Side-chain changes in a minibinder against an AcrR family regulator

The target was an AcrR family DNA-binding transcriptional regulator from Halolactibacillus.

Target sequence: MKTKRAIMTGAFQLFAEKGLAFSMSEIADYVGIKKASIYAHFSSKEAMLKAVIEAESEGYFLLNASQKDLKTIFFNILTYHREDTSRALFWKRLLILPPEAMERTVMDQIHQRLDDRFDLVRELISYESDEGKVASDKVDMLTVMFFSLIHGLLSSELIYTTTDMSHMYEDIWQQFTLSMYQSKS

Starting binder sequence: PPPGFFFFFFYYFFFFFRRRGLGEDDLIEAGDFIYDYLKSKGYDELLPAFRRFEERALRAFRRRR

The two are predicted to dock like this:
Amino acid sequence: MKTKRAIMTGAFQLFAEKGLAFSMSEIADYVGIKKASIYAHFSSKEAMLKAVIEAESEGYFLLNASQKDLKTIFFNILTYHREDTSRALFWKRLLILPPEAMERTVMDQIHQRLDDRFDLVRELISYESDEGKVASDKVDMLTVMFFSLIHGLLSSELIYTTTDMSHMYEDIWQQFTLSMYQSKS
Amino acid sequence: PPPGFFFFFFYYFFFFFRRRGLGEDDLIEAGDFIYDYLKSKGYDELLPAFRRFEERALRAFRRRR
Repeated sequence: MKTKRAIMTGAFQLFAEKGLAFSMSEIADYVGIKKASIYAHFSSKEAMLKAVIEAESEGYFLLNASQKDLKTIFFNILTYHREDTSRALFWKRLLILPPEAMERTVMDQIHQRLDDRFDLVRELISYESDEGKVASDKVDMLTVMFFSLIHGLLSSELIYTTTDMSHMYEDIWQQFTLSMYQSKS
Repeated sequence: PPPGFFFFFFYYFFFFFRRRGLGEDDLIEAGDFIYDYLKSKGYDELLPAFRRFEERALRAFRRRR
């Protein structure tokens, strides 16, 4: 659906730029349609954002669907979000929203997509634990650290625009690997 | 690394770990990761600011219990 996709692209861009402050009129202007045409596709701003969140999460999931290498996944996620500044801004705004800023069903969806992302990586770290390389009681902490490092790097790049932080990616990954395996020595 | 990195690291760590049943010891261990990284790269001038952020994160964790 070309029109629905264009509406979702507009919502994605405007949310990344303005957070919840964007209007349905701004979406209409972005796409070049009448506001009433948006309501033919989405009953509300929140319904539209839920669709955008699902589509963005699907792209993340497809990116890593067949990957079994933690390093490859780490850099794939960084590159996926870094290649599109709007994507990085989109997730930053979602993660800093207070719970009462959006409908509970939207906040529940955000939390579910975070859990889905963690489950992929958690399973791989759990495999390292089954291989005796990682302490079993560290699996959850390392999974949280894995994503916190990624989002910390991405958010820092949005603020420190004169600094190319990509040289840090390898250093951070190597420090994470040391932390992951130090629990066995 | 810019000082904002460890602020964002703790910000996201705090939001993520609450859903996973992690405790104060896990937050301390995550802080030690950043401390060791900063020390290994010679960013000793950032260590006091980092410890202040770590202390705030621990206080926020304790208040929610």

All structures and outcomes described here were computed, not measured in the laboratory.

Variant 1. F8M/E29A left predicted binding about the same and was not kept. In the binder's first helix, Met8 still lay against target Ser155 and Ile159 but lost the phenylalanine's contacts with Gly152 and Ser156. In the second helix, Ala29 gave up a salt bridge to target Lys138. Neither the ring nor the bridge appeared essential, although opposing effects could have cancelled.

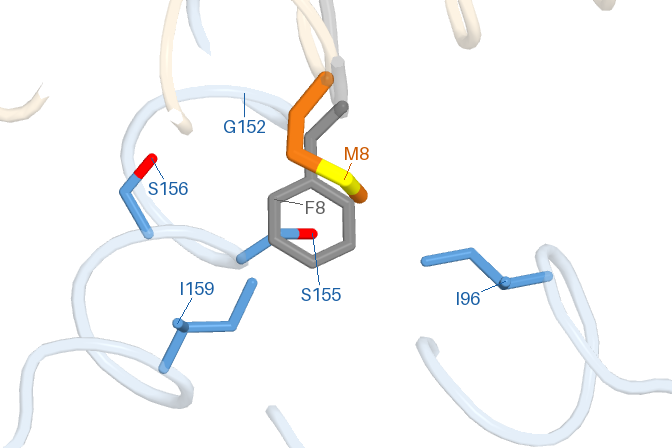
F8M is shown near Gly152, Ser155, Ser156 and Ile159, with the old side chain gray, the new one orange and target residues blue. Only one of the repeated predictions is pictured each time, with dashes for its possible hydrogen bonds; the text goes by what most predictions agree on, which may be fewer bonds.

Variant 2. F8L/F33M ranked lower than the starting design. No reliable bound structure emerged, so the new contacts were unknown. Binder Phe33, in the second helix, had rested against target Met145, Leu149, Gln175, Phe176 and Ser179. Flexible methionine may have suited this largely nonpolar patch less well, but Leu8 could also have contributed.

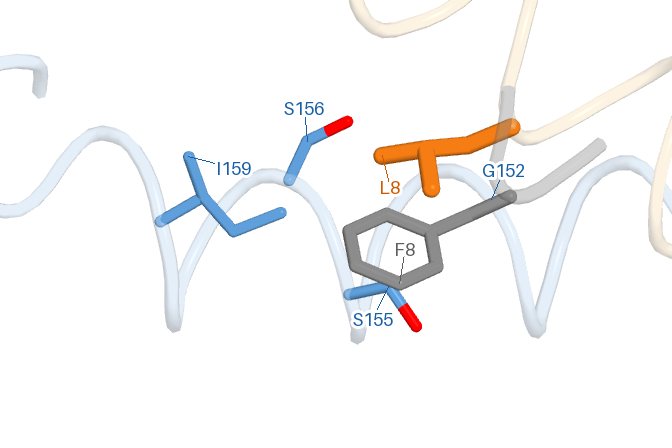
F8L is shown with target Gly152, Ser155, Ser156 and Ile159.

Variant 3. E29K/F33Y was predicted to impair binding, and the binder's placement was uncertain. Lys29 put a positive charge where glutamate had paired with target Lys138, while Tyr33 added a hydroxyl to a ring that had occupied mostly nonpolar surroundings. Either repulsion or a poorly accommodated polar group could explain the loss.

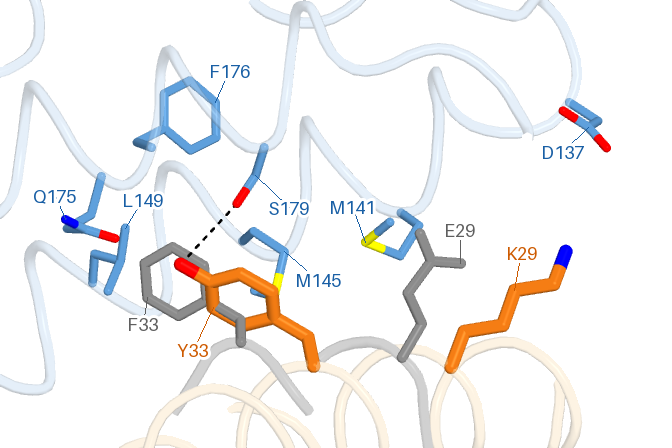
F33Y and E29K are shown with target residues including Met141, Met145, Leu149 and Phe176.

Variant 4. With P1L/D36N, predicted affinity was essentially unchanged, and the starting design stayed in place. Leucine at the binder's N-terminus touched target Met168, as proline had. Asn36 in the second helix, like the aspartate before it, only grazed target Gln175.

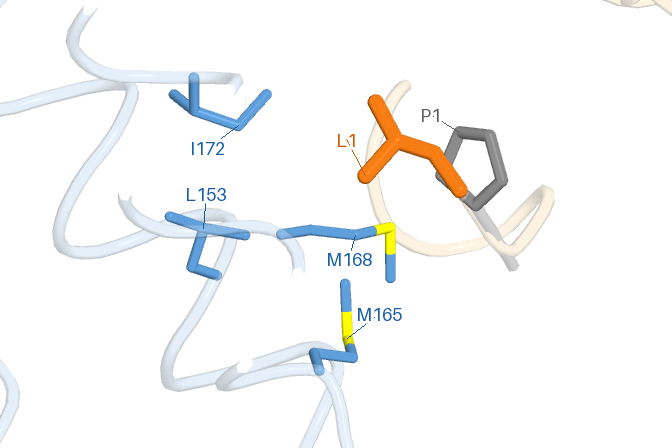
P1L is shown with target Leu153, Met165, Met168 and Ile172.

Variant 5. P2E/E29D ranked higher and became the best design so far. In the binder's N-terminal loop, Glu2 kept proline's contact with target Tyr160 but not with Met165. The shorter Asp29 preserved both the salt bridge to target Lys138 and the packing against Met141. Elsewhere, binder Phe17 gained contacts with target Phe118, Phe147 and His151, while binder Phe16 lost Phe118 and His151. The first helix may have settled differently, but neither change could be credited alone.

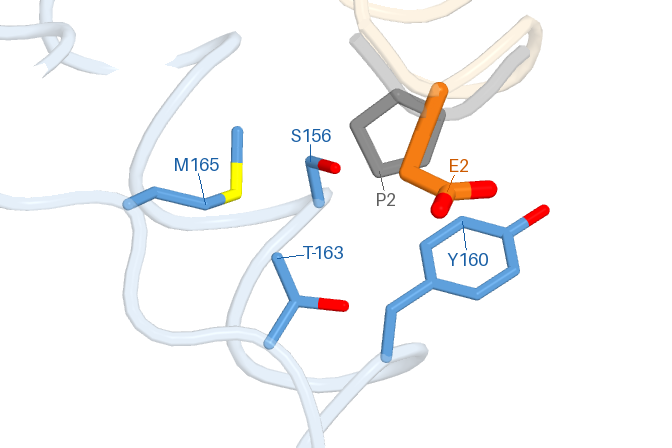
P2E is shown with target Ser156, Tyr160, Thr163 and Met165.

Variant 6. F13L/F33H ranked far below the best design so far and gave no dependable model of the complex. Binder Phe13, in the first helix, had covered target Met141, Val144, Met145 and Ser148, and Phe33 had also leaned on Met145. A smaller leucine and a more polar histidine probably weakened this shared hydrophobic region.

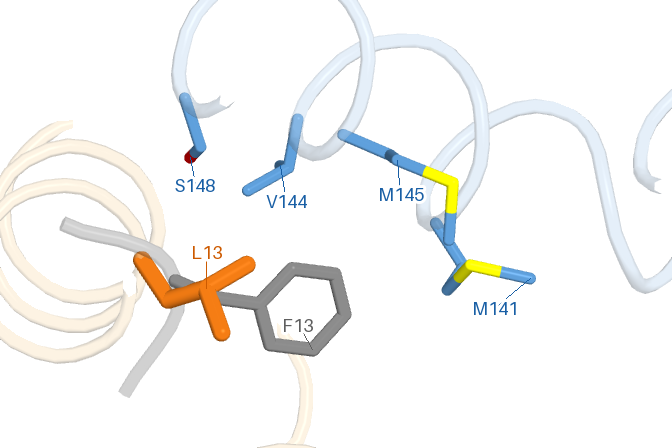
F13L is shown with target Met141, Val144, Met145 and Ser148.

Variant 7. For L22F/F33M, predicted affinity fell sharply, and the binder could not be placed with confidence. Leu22, in the loop between the binder's helices, had fitted against target Asp140, Met141 and Val144, where a ring may have been too bulky. F33M had now appeared in two losing variants, which cast suspicion on it without isolating its effect.

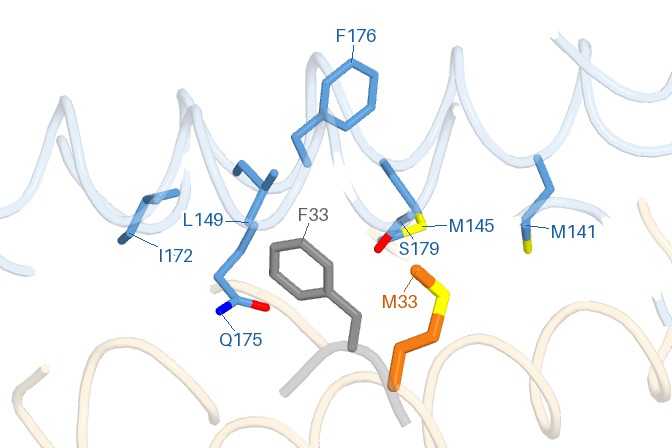
F33M is shown with target residues including Met145, Leu149, Gln175 and Phe176.

Variant 8. E2V/R19P was predicted to impair binding. Val2 lost the contact with target Tyr160, which binder Pro1 picked up. Neither arginine nor proline at position 19 touched the target consistently. Proline, however, lacks a backbone NH and may have distorted the end of the first helix, consistent with binder Phe17 losing its contact with target Phe118.

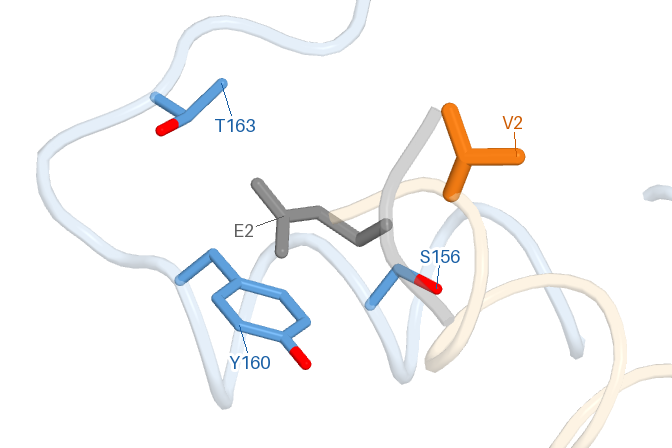
E2V is shown with target Ser156, Tyr160 and Thr163.

Variant 9. F5L/L22V ranked lower and yielded no trustworthy bound structure. Binder Phe5, early in the first helix, had packed against target Gly152, Leu153 and Ile172. Both replacements were hydrophobic but smaller, so they may have left gaps at opposite ends of the interface.

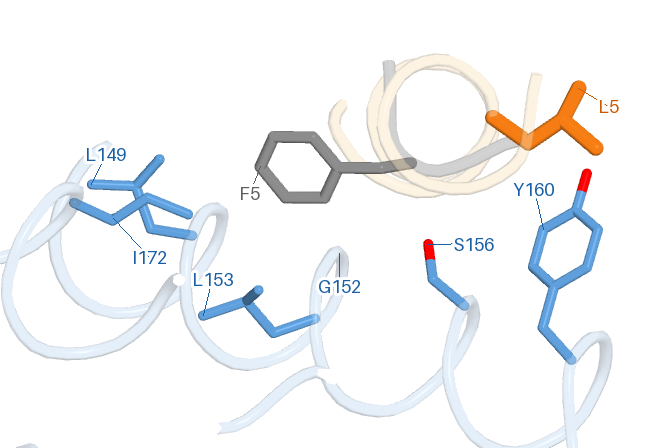
F5L is shown with target residues including Gly152, Leu153 and Ile172.

Variant 10. With F8I/F9A, predicted affinity rose sharply, and this became the best design so far. Ile8 retained only target Gly152, releasing Ser155, Ser156 and Ile159. Ala9 merely brushed the target, whereas Phe9 had pressed against Met145, Ser148 and Leu149. Meanwhile, binder Phe5 reached target Leu149, Phe16 regained His151 and Phe33 regained Ser179. Removing adjacent rings may have relieved crowding against the target helix, which offers the small Ser148 and Gly152 here. The two changes were not tested separately.

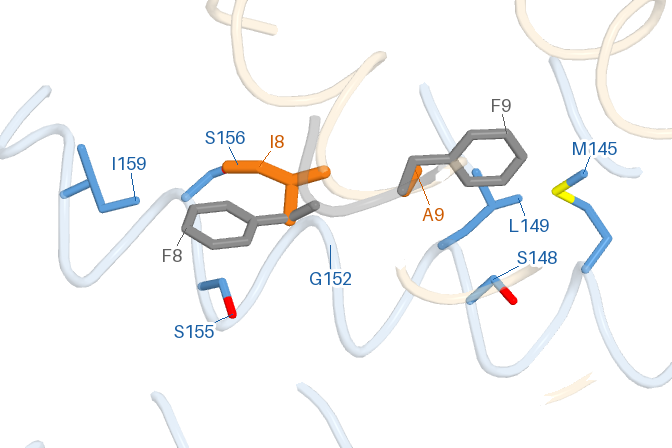
F8I and F9A are shown with target residues including Met145, Ser148, Leu149 and Gly152.

Variant 11. Y12E/S40N ranked level with the best design so far and was not adopted. In the first helix, Glu12 kept tyrosine's hydrogen bond to target Ser155 and its contacts with Ser148 and His151, but lost Ile96 and Gly152. In the second, Asn40 formed a hydrogen bond to target Gln175, which serine had scarcely reached. The polar contacts may have made up for the missing ring.

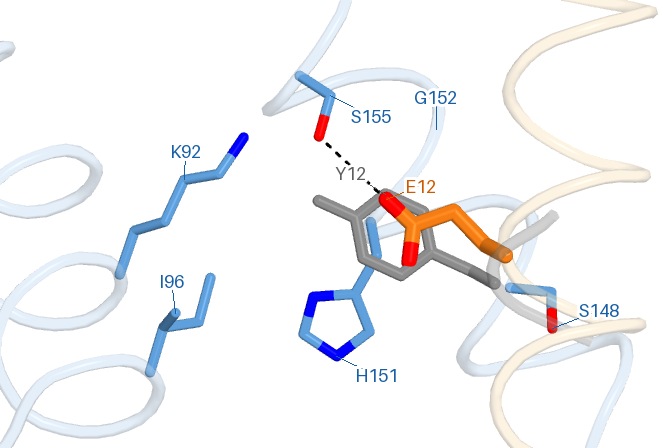
Y12E is shown with target residues including Ile96, Ser148, His151 and Ser155.

Variant 12. F13W/F15L was predicted to impair binding severely. Trp13 left target Met141, Val144 and Met145 for Ile96, Ser148 and His151, and formed new hydrogen bonds to Ser155 and the His151 backbone. Binder Tyr12 lost target Ile96 and Gly152. Phe15 had only skimmed Ile96, and Leu15 made no lasting contact. The likelier cause was therefore tryptophan failing to fit phenylalanine's hydrophobic site.

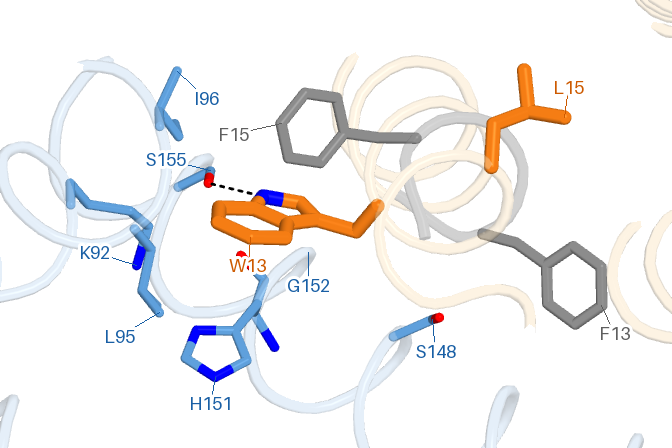
F13W and F15L are shown with the old binder laid onto the new pose, near target Ile96, Ser148, His151 and Ser155.

Variant 13. Y12E/R20Y made little difference to predicted affinity and was set aside. Glu12 again hydrogen-bonded to target Ser155, and this time also formed a salt bridge with Lys92. At the end of the first helix, Tyr20 lost arginine's salt bridge to target Asp115 but maintained its packing against Phe118 and Val144. One charge pair was thus exchanged for another.

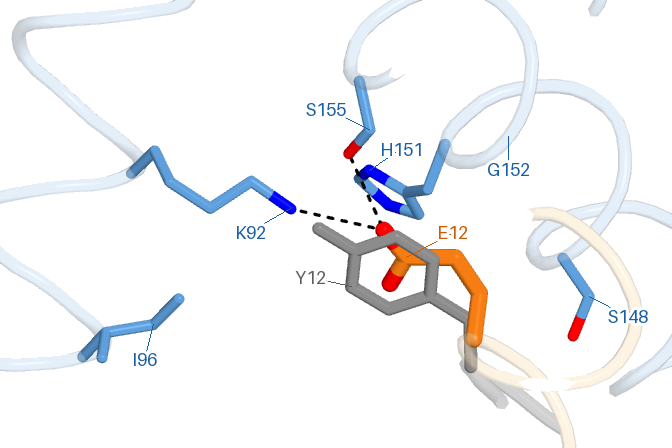
Y12E is shown with target residues including Lys92, Ser148, His151 and Ser155.

Variant 14. F13I/Y37H ranked much lower. Ile13 touched target Val144 and Ser148 but no longer reached Met141 or Met145. In the second helix, Tyr37 had hydrogen-bonded to target Asp171 and the Ile172 backbone, whereas the shorter His37 engaged only Gln175. Both changes plausibly cost something, since each shortened a side chain's reach.

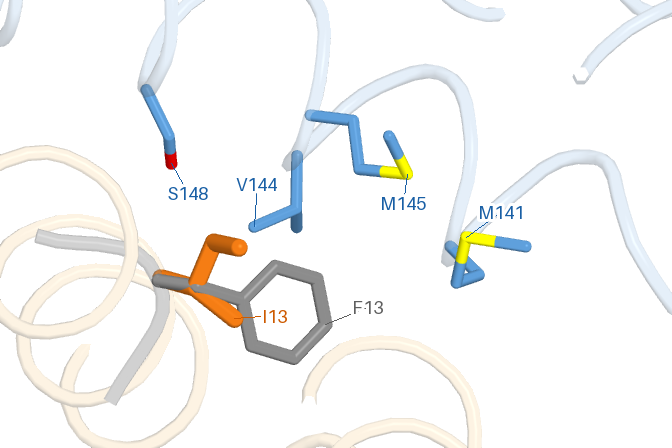
F13I is shown with target Met141, Val144, Met145 and Ser148.

Variant 15. R20H/F33I left the ranking about the same and was not kept. His20 packed against target Phe118 and Val144 without the salt bridge to Asp115. Ile33 retained target Met145 and Ser179 and gained Met141, while losing Leu149, Gln175 and Phe176. A ring was thus not strictly required at position 33, at least alongside Ile8 and Ala9.

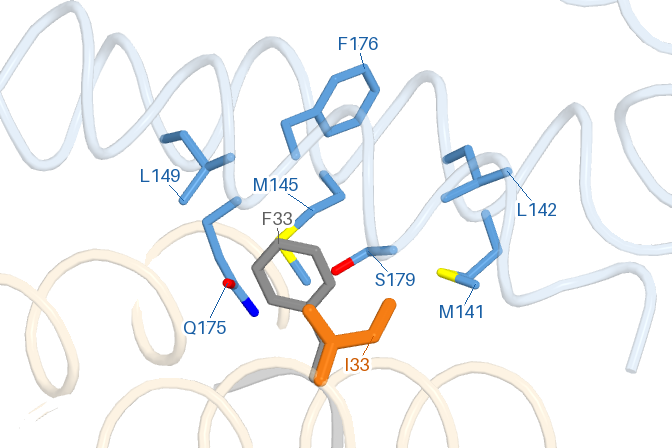
F33I is shown with target residues including Met141, Met145, Leu149 and Ser179.

The best design overall was variant 10, carrying P2E/F8I/F9A/E29D. It ranked far above the starting design, and its interface was predicted with confidence.

Final binder sequence: PEPGFFFIAFYYFFFFFRRRGLGEDDLIDAGDFIYDYLKSKGYDELLPAFRRFEERALRAFRRRR

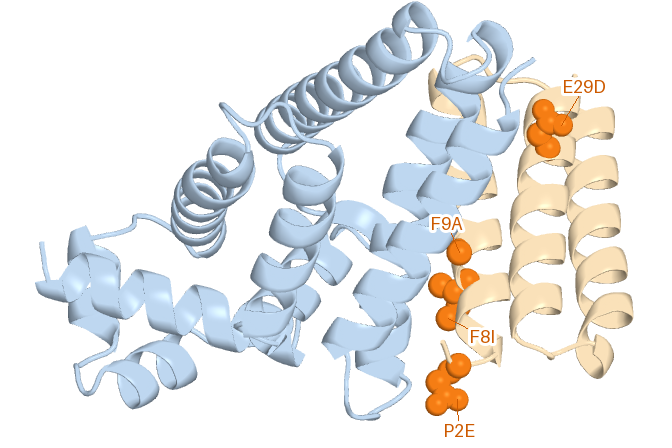
The final complex is shown with the target pale blue, the binder pale orange and side chains that differ from the start as orange spheres.

The predictions favored a hydrophobic interface with bulk in selected places. Binder Phe13 against target Met141, Val144 and Met145 had the strongest support, since every variant replacing it ranked far lower, though always with a second change. Phe5 against target Leu153 and Ile172, Leu22 against Val144, and Tyr37 reaching Asp171 also appeared worth keeping, on thinner evidence. Position 33 tolerated phenylalanine or isoleucine against target Met145. Facing target Ser148 and Gly152, the smaller pair Ile8 and Ala9 was preferred to two rings.

Polar positions were more forgiving. The predictions accepted tyrosine or glutamate at binder position 12, each hydrogen-bonding to target Ser155, and arginine, tyrosine or histidine at position 20, each lying against target Phe118 and Val144. Glu2 by target Tyr160 and Asp29 by Lys138 were favored as a pair. Subject to the uncertainty of paired changes, the predictions argued against resizing residues 13 or 22, placing methionine or a polar ring at 33, putting a positive charge opposite target Lys138, and introducing proline into the first helix.